User: Which surface does this minibinder cover on the DUF218 domain-containing protein from Planktothrix?

Target: MVSHIVVTEGLVFRENFAQNYFLSNYFEEVLKQVLKQVSENEKVYISPGNCFECPESEEQYAAKYLLKHRPELQIFVPENVKDRPYLDTFDNARLLRKWLEQQEQWPLEEVILYCNKPHALRSQLMFKLCGYKVQKVMTSYPELANRTMPLRLVFYHYLPAHLLYEWGALIYNLIRFYKSKNKFKN

Starting binder: SNLTDETVEGAKTADELDELMSELFYDFQEAQMRVENDRGGSIEEVRRLFILIHIAFIRYFIASQ

The predicted pose of the binder on its target:
Amino acid sequence: MVSHIVVTEGLVFRENFAQNYFLSNYFEEVLKQVLKQVSENEKVYISPGNCFECPESEEQYAAKYLLKHRPELQIFVPENVKDRPYLDTFDNARLLRKWLEQQEQWPLEEVILYCNKPHALRSQLMFKLCGYKVQKVMTSYPELANRTMPLRLVFYHYLPAHLLYEWGALIYNLIRFYKSKNKFKN
Amino acid sequence: SNLTDETVEGAKTADELDELMSELFYDFQEAQMRVENDRGGSIEEVRRLFILIHIAFIRYFIASQ
Repeated sequence: MVSHIVVTEGLVFRENFAQNYFLSNYFEEVLKQVLKQVSENEKVYISPGNCFECPESEEQYAAKYLLKHRPELQIFVPENVKDRPYLDTFDNARLLRKWLEQQEQWPLEEVILYCNKPHALRSQLMFKLCGYKVQKVMTSYPELANRTMPLRLVFYHYLPAHLLYEWGALIYNLIRFYKSKNKFKN
Repeated sequence: SNLTDETVEGAKTADELDELMSELFYDFQEAQMRVENDRGGSIEEVRRLFILIHIAFIRYFIASQ
């Protein structure tokens, strides 16, 4: 049976932290895709994510969103596995696997990943390298009018800078994977 | 995290640079979130962190060989 994995995306700062809604438009679009695709009997795992200055973490807000709309879903949120200040895509894959091993649920059968379109390559590669059997990657991206950083950030406005960042991040994640594998062997 | 150009230049080993990279990515994402939400964000700070990340990445790559 296929399992569904939510690759955590970004949160936003709200004007008033008393407001309970901190999902970015990018992350919300990913979660909407999950709501459309997941069957009642299928399991949903949410990768460990970041918190920044928000009251709860990316994975906690994601779980709340999914259960609000489909309370019958089987949602799994990893606990007690985070080991770095910032969790990147390699950490998302690595720490979810660590938790699954602790729960005696590793290995999973085939998985479907859910992420934003710009991150699909890095997410697919990192999850495959961490041993996940990735069947499919479901990508999401908000409409241009709803992008919170459309015209002010240089690298989204200048495609080469965005590509440079993505290639740099990918290579960085590959080096981290390689060093972790070697450290484990030694 | 209160990273400076001097802190970035001080890191020498792959392990030091890896820890620095985690902090730089945190600061970069936070800076972008502040610009995105108009919460005292600075495009100049985002640009500065973008440059620092790529300098640190190059040094990390070299130190990891």

Model: Its second and third helices cover a largely hydrophobic helical surface, including target F155, L164, Y165, Y172 and I175, and neighbouring loops bearing F13, F52 and Y86. The target's charged E53, R84 and R176 also take part. All structures and changes in binding described here come from computation, not measurement.

User: What does F57L do in the binder's third helix?

Model: F57 rests against target G168 and Y172. The variant outperforms the start in silico and becomes the best design so far. Leucine keeps those contacts and adds target I171, perhaps because a branched chain fits this helix better than a flat ring. Elsewhere, binder Q29 gains a hydrogen bond to target Y165, and binder H54 to the backbone of target L164.

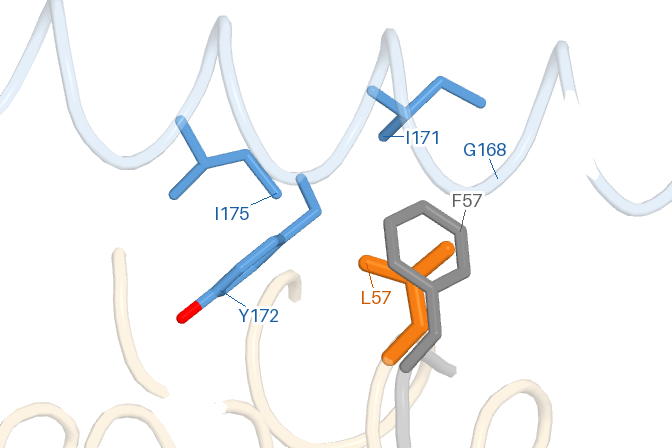
F57L with target G168, I171, Y172 and I175, showing the old side chain in gray, the new one in orange and target residues in blue. The close-ups each come from a single predicted structure, whose polar contacts are dashed; the discussion ignores those that don't recur across predictions.

User: What about H54F and F61I together, on the same helix?

Model: H54 touches target L164 as well as bonding to its backbone, and F61 touches target I175. The modelled interface holds level with the best design so far, so neither replacement is kept. F54 trades the hydrogen bond for contact with target Y165 and G168, while I61 adds target I171. The effects could be small or could cancel.

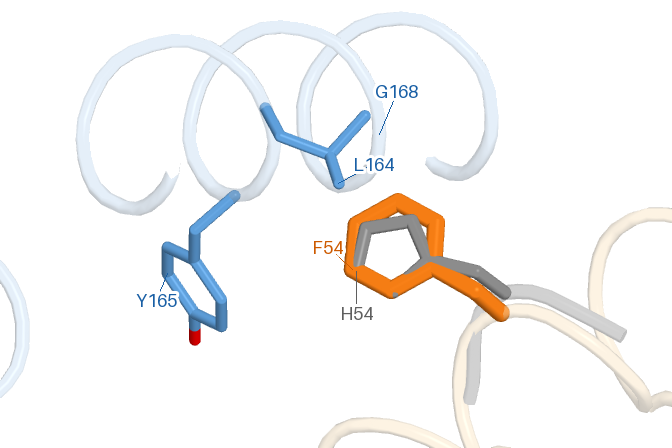
H54F with target L164, Y165 and G168.

User: And F25M with N37I, in the second helix?

Model: F25 sits among target Y86, Y165 and Y172, while N37 touches target F13 and hydrogen-bonds to its backbone. Predicted binding is essentially unchanged, and the pair is set aside. M25 loses Y165, I37 touches F13 without the hydrogen bond, and binder H54 loses its backbone bond too. These interactions seem dispensable in this combination.

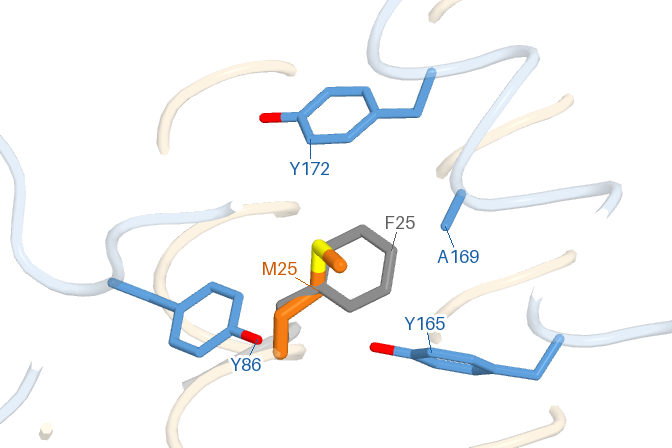
F25M with target Y86, Y165, A169 and Y172.

User: How does V46L fare?

Model: V46, in the third helix, has no consistent contact with the target in the best design so far. The variant performs comparably in silico and is not kept. Leucine finds no lasting partner either, so its extra carbon probably has little to contribute.

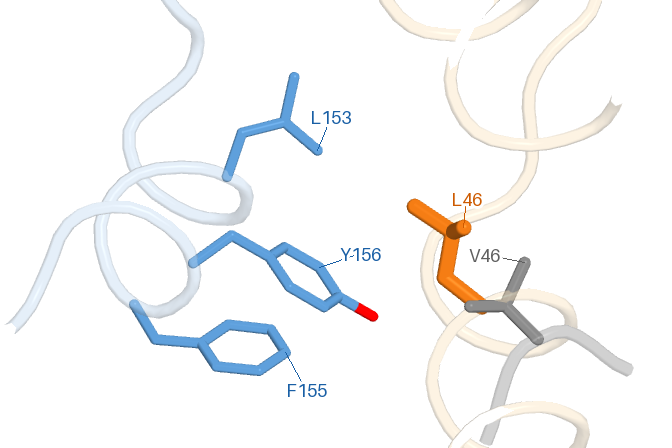
V46L with target L153, F155 and Y156.

User: What happens with N37L and S64Q?

Model: N37 bonds to the backbone of target F13, and S64, at the end of the third helix, only grazes target I175 and K179. The modelled interface deteriorates sharply, and both are dropped. L37 touches target V12, F13 and R14, while Q64 meets I175. The lost hydrogen bond is an unlikely full explanation, since the variant containing N37I tolerates that loss. Neither replacement can be blamed separately.

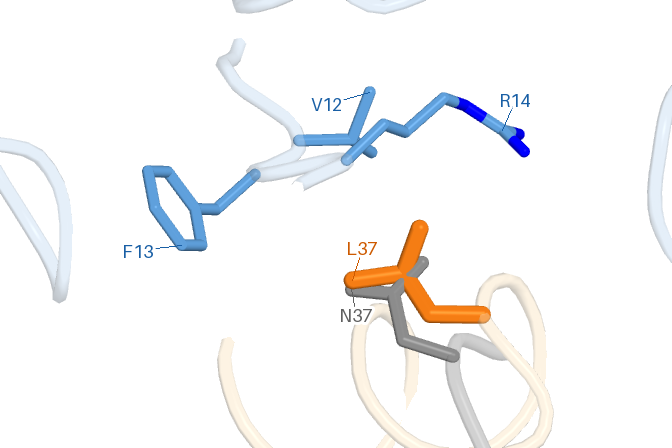
N37L with target V12, F13 and R14.

User: And S22R with E30D?

Model: Both lie in the second helix. S22 brushes target R84, P85, Y86 and Y172, and E30 rests against target E53 despite their shared negative charge. This variant underperforms in silico and is discarded. R22 contacts R84 and Y86, bringing positive charges together, while D30 loses its packing but stays near E53. Repulsion is a plausible cause, although the two effects are not separated.

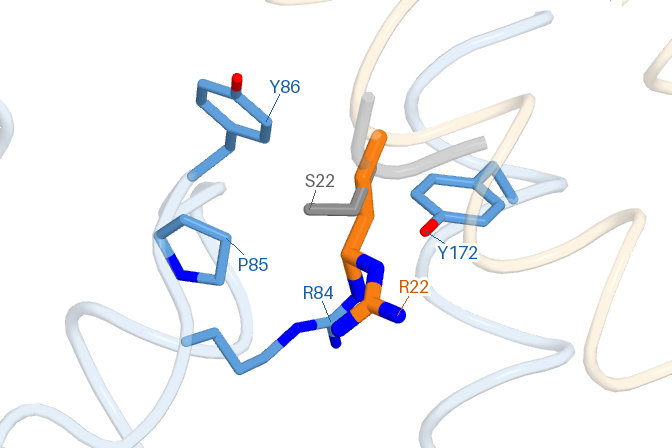
S22R with target R84, P85, Y86 and Y172.

User: What does M21F do?

Model: M21, in the second helix, lies against target Y172. The variant underperforms by a wide margin in silico, so methionine stays. The prediction cannot place this binder reliably, leaving no new contacts to interpret. A rigid ring may be too bulky where a flexible chain fits.

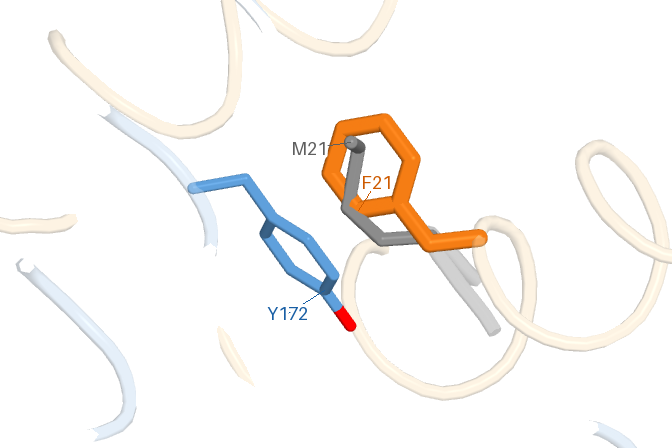
M21F with target Y172.

User: How about F25K?

Model: F25 is surrounded by target Y86, Y165 and Y172. With lysine the modelled interface improves, making this the best design so far. K25 still lies against Y86 and Y172 and hydrogen-bonds to Y165. Its carbon chain and terminal amine probably suit tyrosines, which offer both rings and hydroxyls. Binder Q29 and H54 lose their hydrogen bonds and L57 loses target I171, while binder S22 and H54 gain contact with target P85 and Y165, respectively.

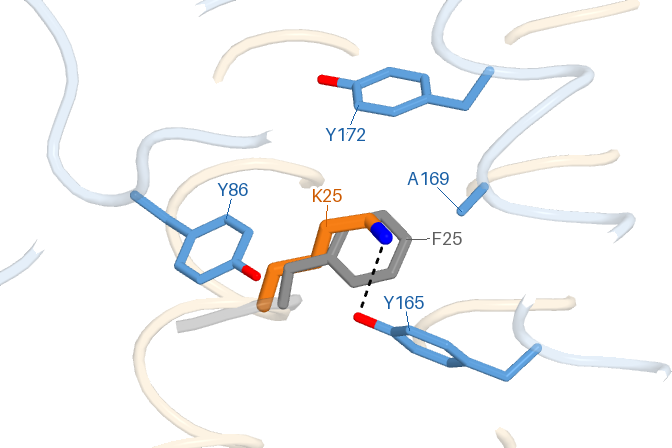
F25K with target Y86, Y165, A169 and Y172.

User: What does F61I do alone?

Model: F61 touches target I175. This variant outperforms the best design so far in silico, so F61I joins F57L and F25K. Isoleucine reaches both I171 and I175 on the target, and may help by covering the aliphatic surface that binder L57 no longer touches.

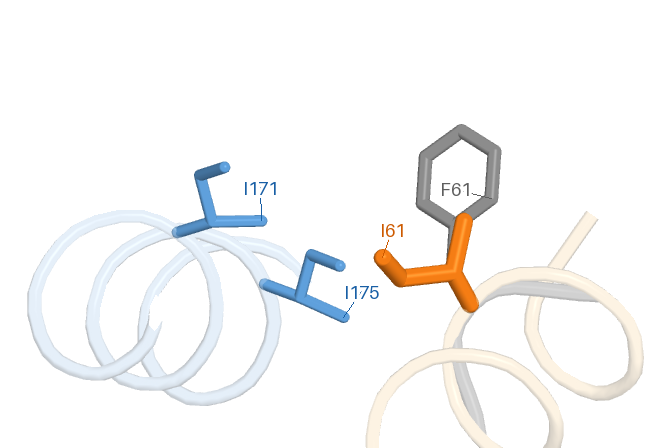
F61I with target I171 and I175.

User: And Q29H?

Model: Q29, in the second helix, sits against target F52 and Y86. The modelled interface is about as good as before, and the variant is not adopted. Histidine keeps those contacts and hydrogen-bonds to target Y86 and Y165, while binder Y26 gains target P85. However, binder K25 loses its bond to Y165, which may offset the gains.

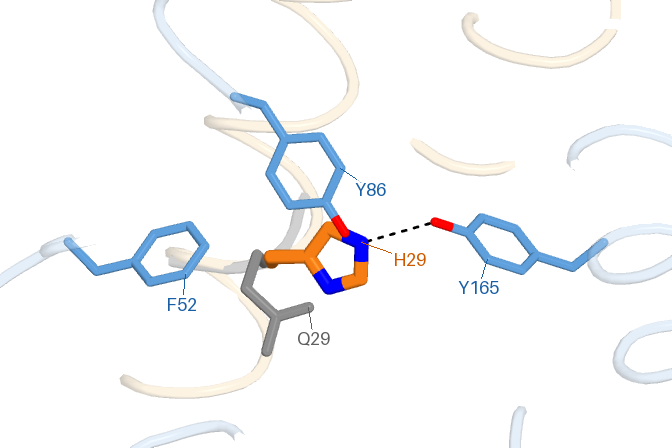
Q29H with target F52, Y86 and Y165.

User: What if D5L accompanies Q29H?

Model: D5, in the first helix, has no stable contact with the target, while Q29 touches target F52 and Y86. The modelled interface improves, and both replacements enter the best design so far. The contacts change just as with Q29H alone, and L5 does not engage the target. The comparison points to D5L, by itself or in concert with histidine, but the contacts do not explain why. Leucine may favor the binder's helical fold more than aspartate does.

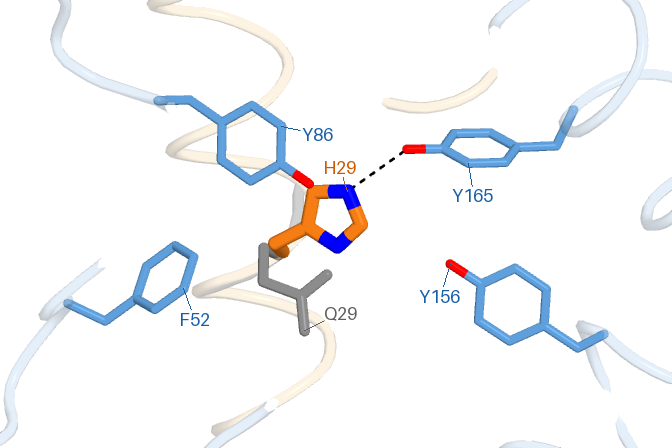
Q29H with target F52, Y86, Y156 and Y165.

User: How does H54F fare on its own?

Model: H54 now lies against target L164 and Y165. In silico, the variant underperforms and is dropped. F54 retains only L164, and binder F50 loses target A161, suggesting that the larger ring disturbs local packing. Such a cost might mask the benefit of F61I in the earlier pair, though the surrounding sequence differs.

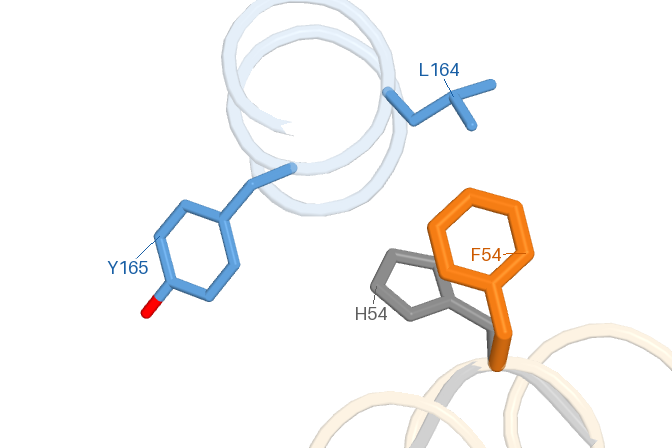
H54F with target L164 and Y165.

User: What about R34P?

Model: R34, in the second helix, forms a salt bridge with target E53. The variant underperforms severely in silico and is not kept. No dependable bound arrangement emerges. Proline removes the positive charge and lacks the backbone hydrogen that a helix needs, so either loss could contribute.

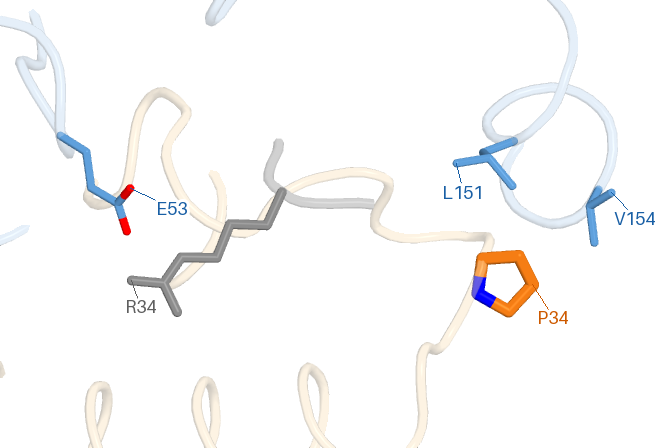
R34P, laid onto the earlier design's pose, with target E53, L151 and V154.

User: And M21L?

Model: M21 contacts target Y172. The modelled interface neither improves nor deteriorates appreciably, so methionine remains. Leucine keeps the Y172 contact. Binder K25 regains its bond to target Y165 and binder E36 meets target P150, while binder S22 loses target R84. Set beside M21F, this suggests room for a medium aliphatic chain but not a phenyl ring.

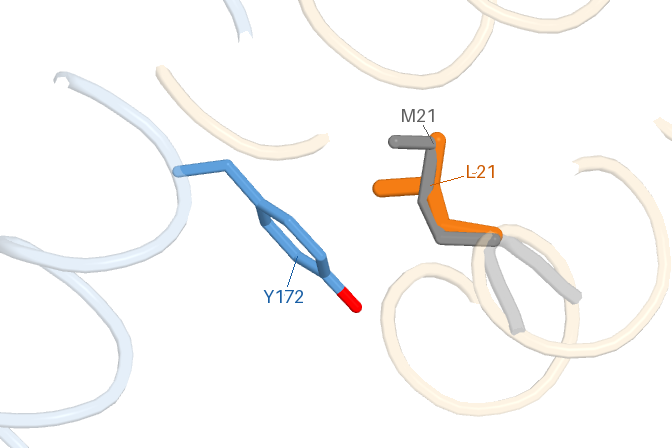
M21L with target Y172.

User: What does V35Y do?

Model: V35, in the second helix, makes no persistent contact with the target. The variant roughly matches the best design so far in silico and is left aside. Tyrosine forms no lasting contact either, which probably explains why its size matters little.

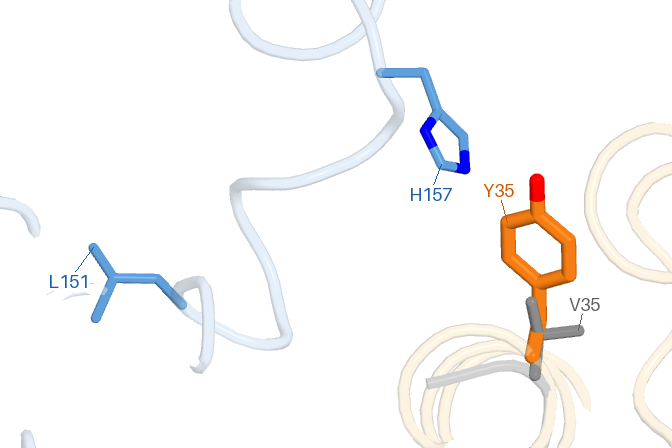
V35Y with target L151 and H157.

User: How about H54M?

Model: H54 touches target L164 and Y165. The modelled interface deteriorates, so histidine stays. Methionine keeps L164 but loses Y165, as phenylalanine does in the same design. Histidine's compact polar ring may fit here better than either hydrophobic side chain.

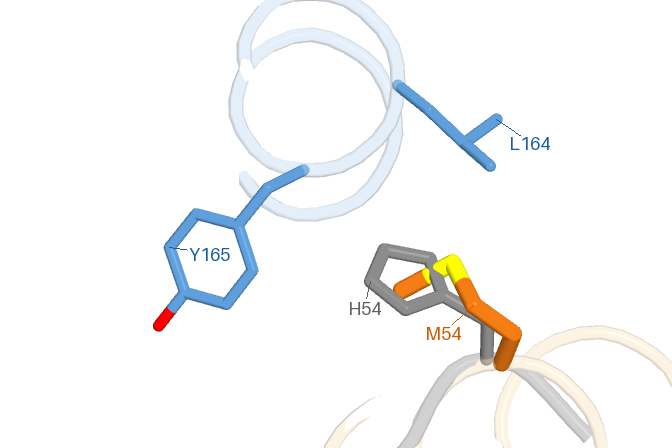
H54M with target L164 and Y165.

User: Which design is best overall?

Model: It carries D5L, F25K, Q29H, F57L and F61I. It far outperforms the start in silico, and its interface is predicted with confidence.

Final binder: SNLTLETVEGAKTADELDELMSELKYDFHEAQMRVENDRGGSIEEVRRLFILIHIALIRYIIASQ

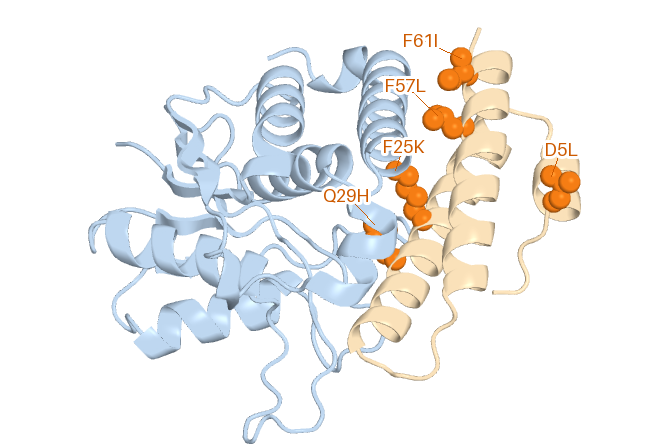
The whole final complex, with the target in pale blue, the binder in pale orange and side chains that differ from the start as orange spheres.

User: What does this target want from a binder?

Model: The predictions favor branched aliphatic residues at binder positions 57 and 61, against the target helix running through G168, I171, Y172 and I175. Near target Y86 and Y165, they favor side chains able to both pack and hydrogen-bond: lysine at 25, and histidine at 29 when paired with leucine at 5, away from the interface. Histidine is preferred at 54, and methionine or leucine suits 21.

Unchanged residues carry much of the remaining modelled interface. Binder D18 forms salt bridges with target R84 and R176, and binder R34 and R39 with target E53. Binder Y26, F28, M33, F50 and Y60 cover aromatic and aliphatic patches, though no variant tests them.

The predictions argue against phenylalanine at 21, phenylalanine or methionine at 54, and proline at 34. They also disfavor N37L with S64Q, and S22R with E30D, a pair that places arginine beside target R84. Larger side chains at 35 and 46, which find no target partner, bring no predicted benefit.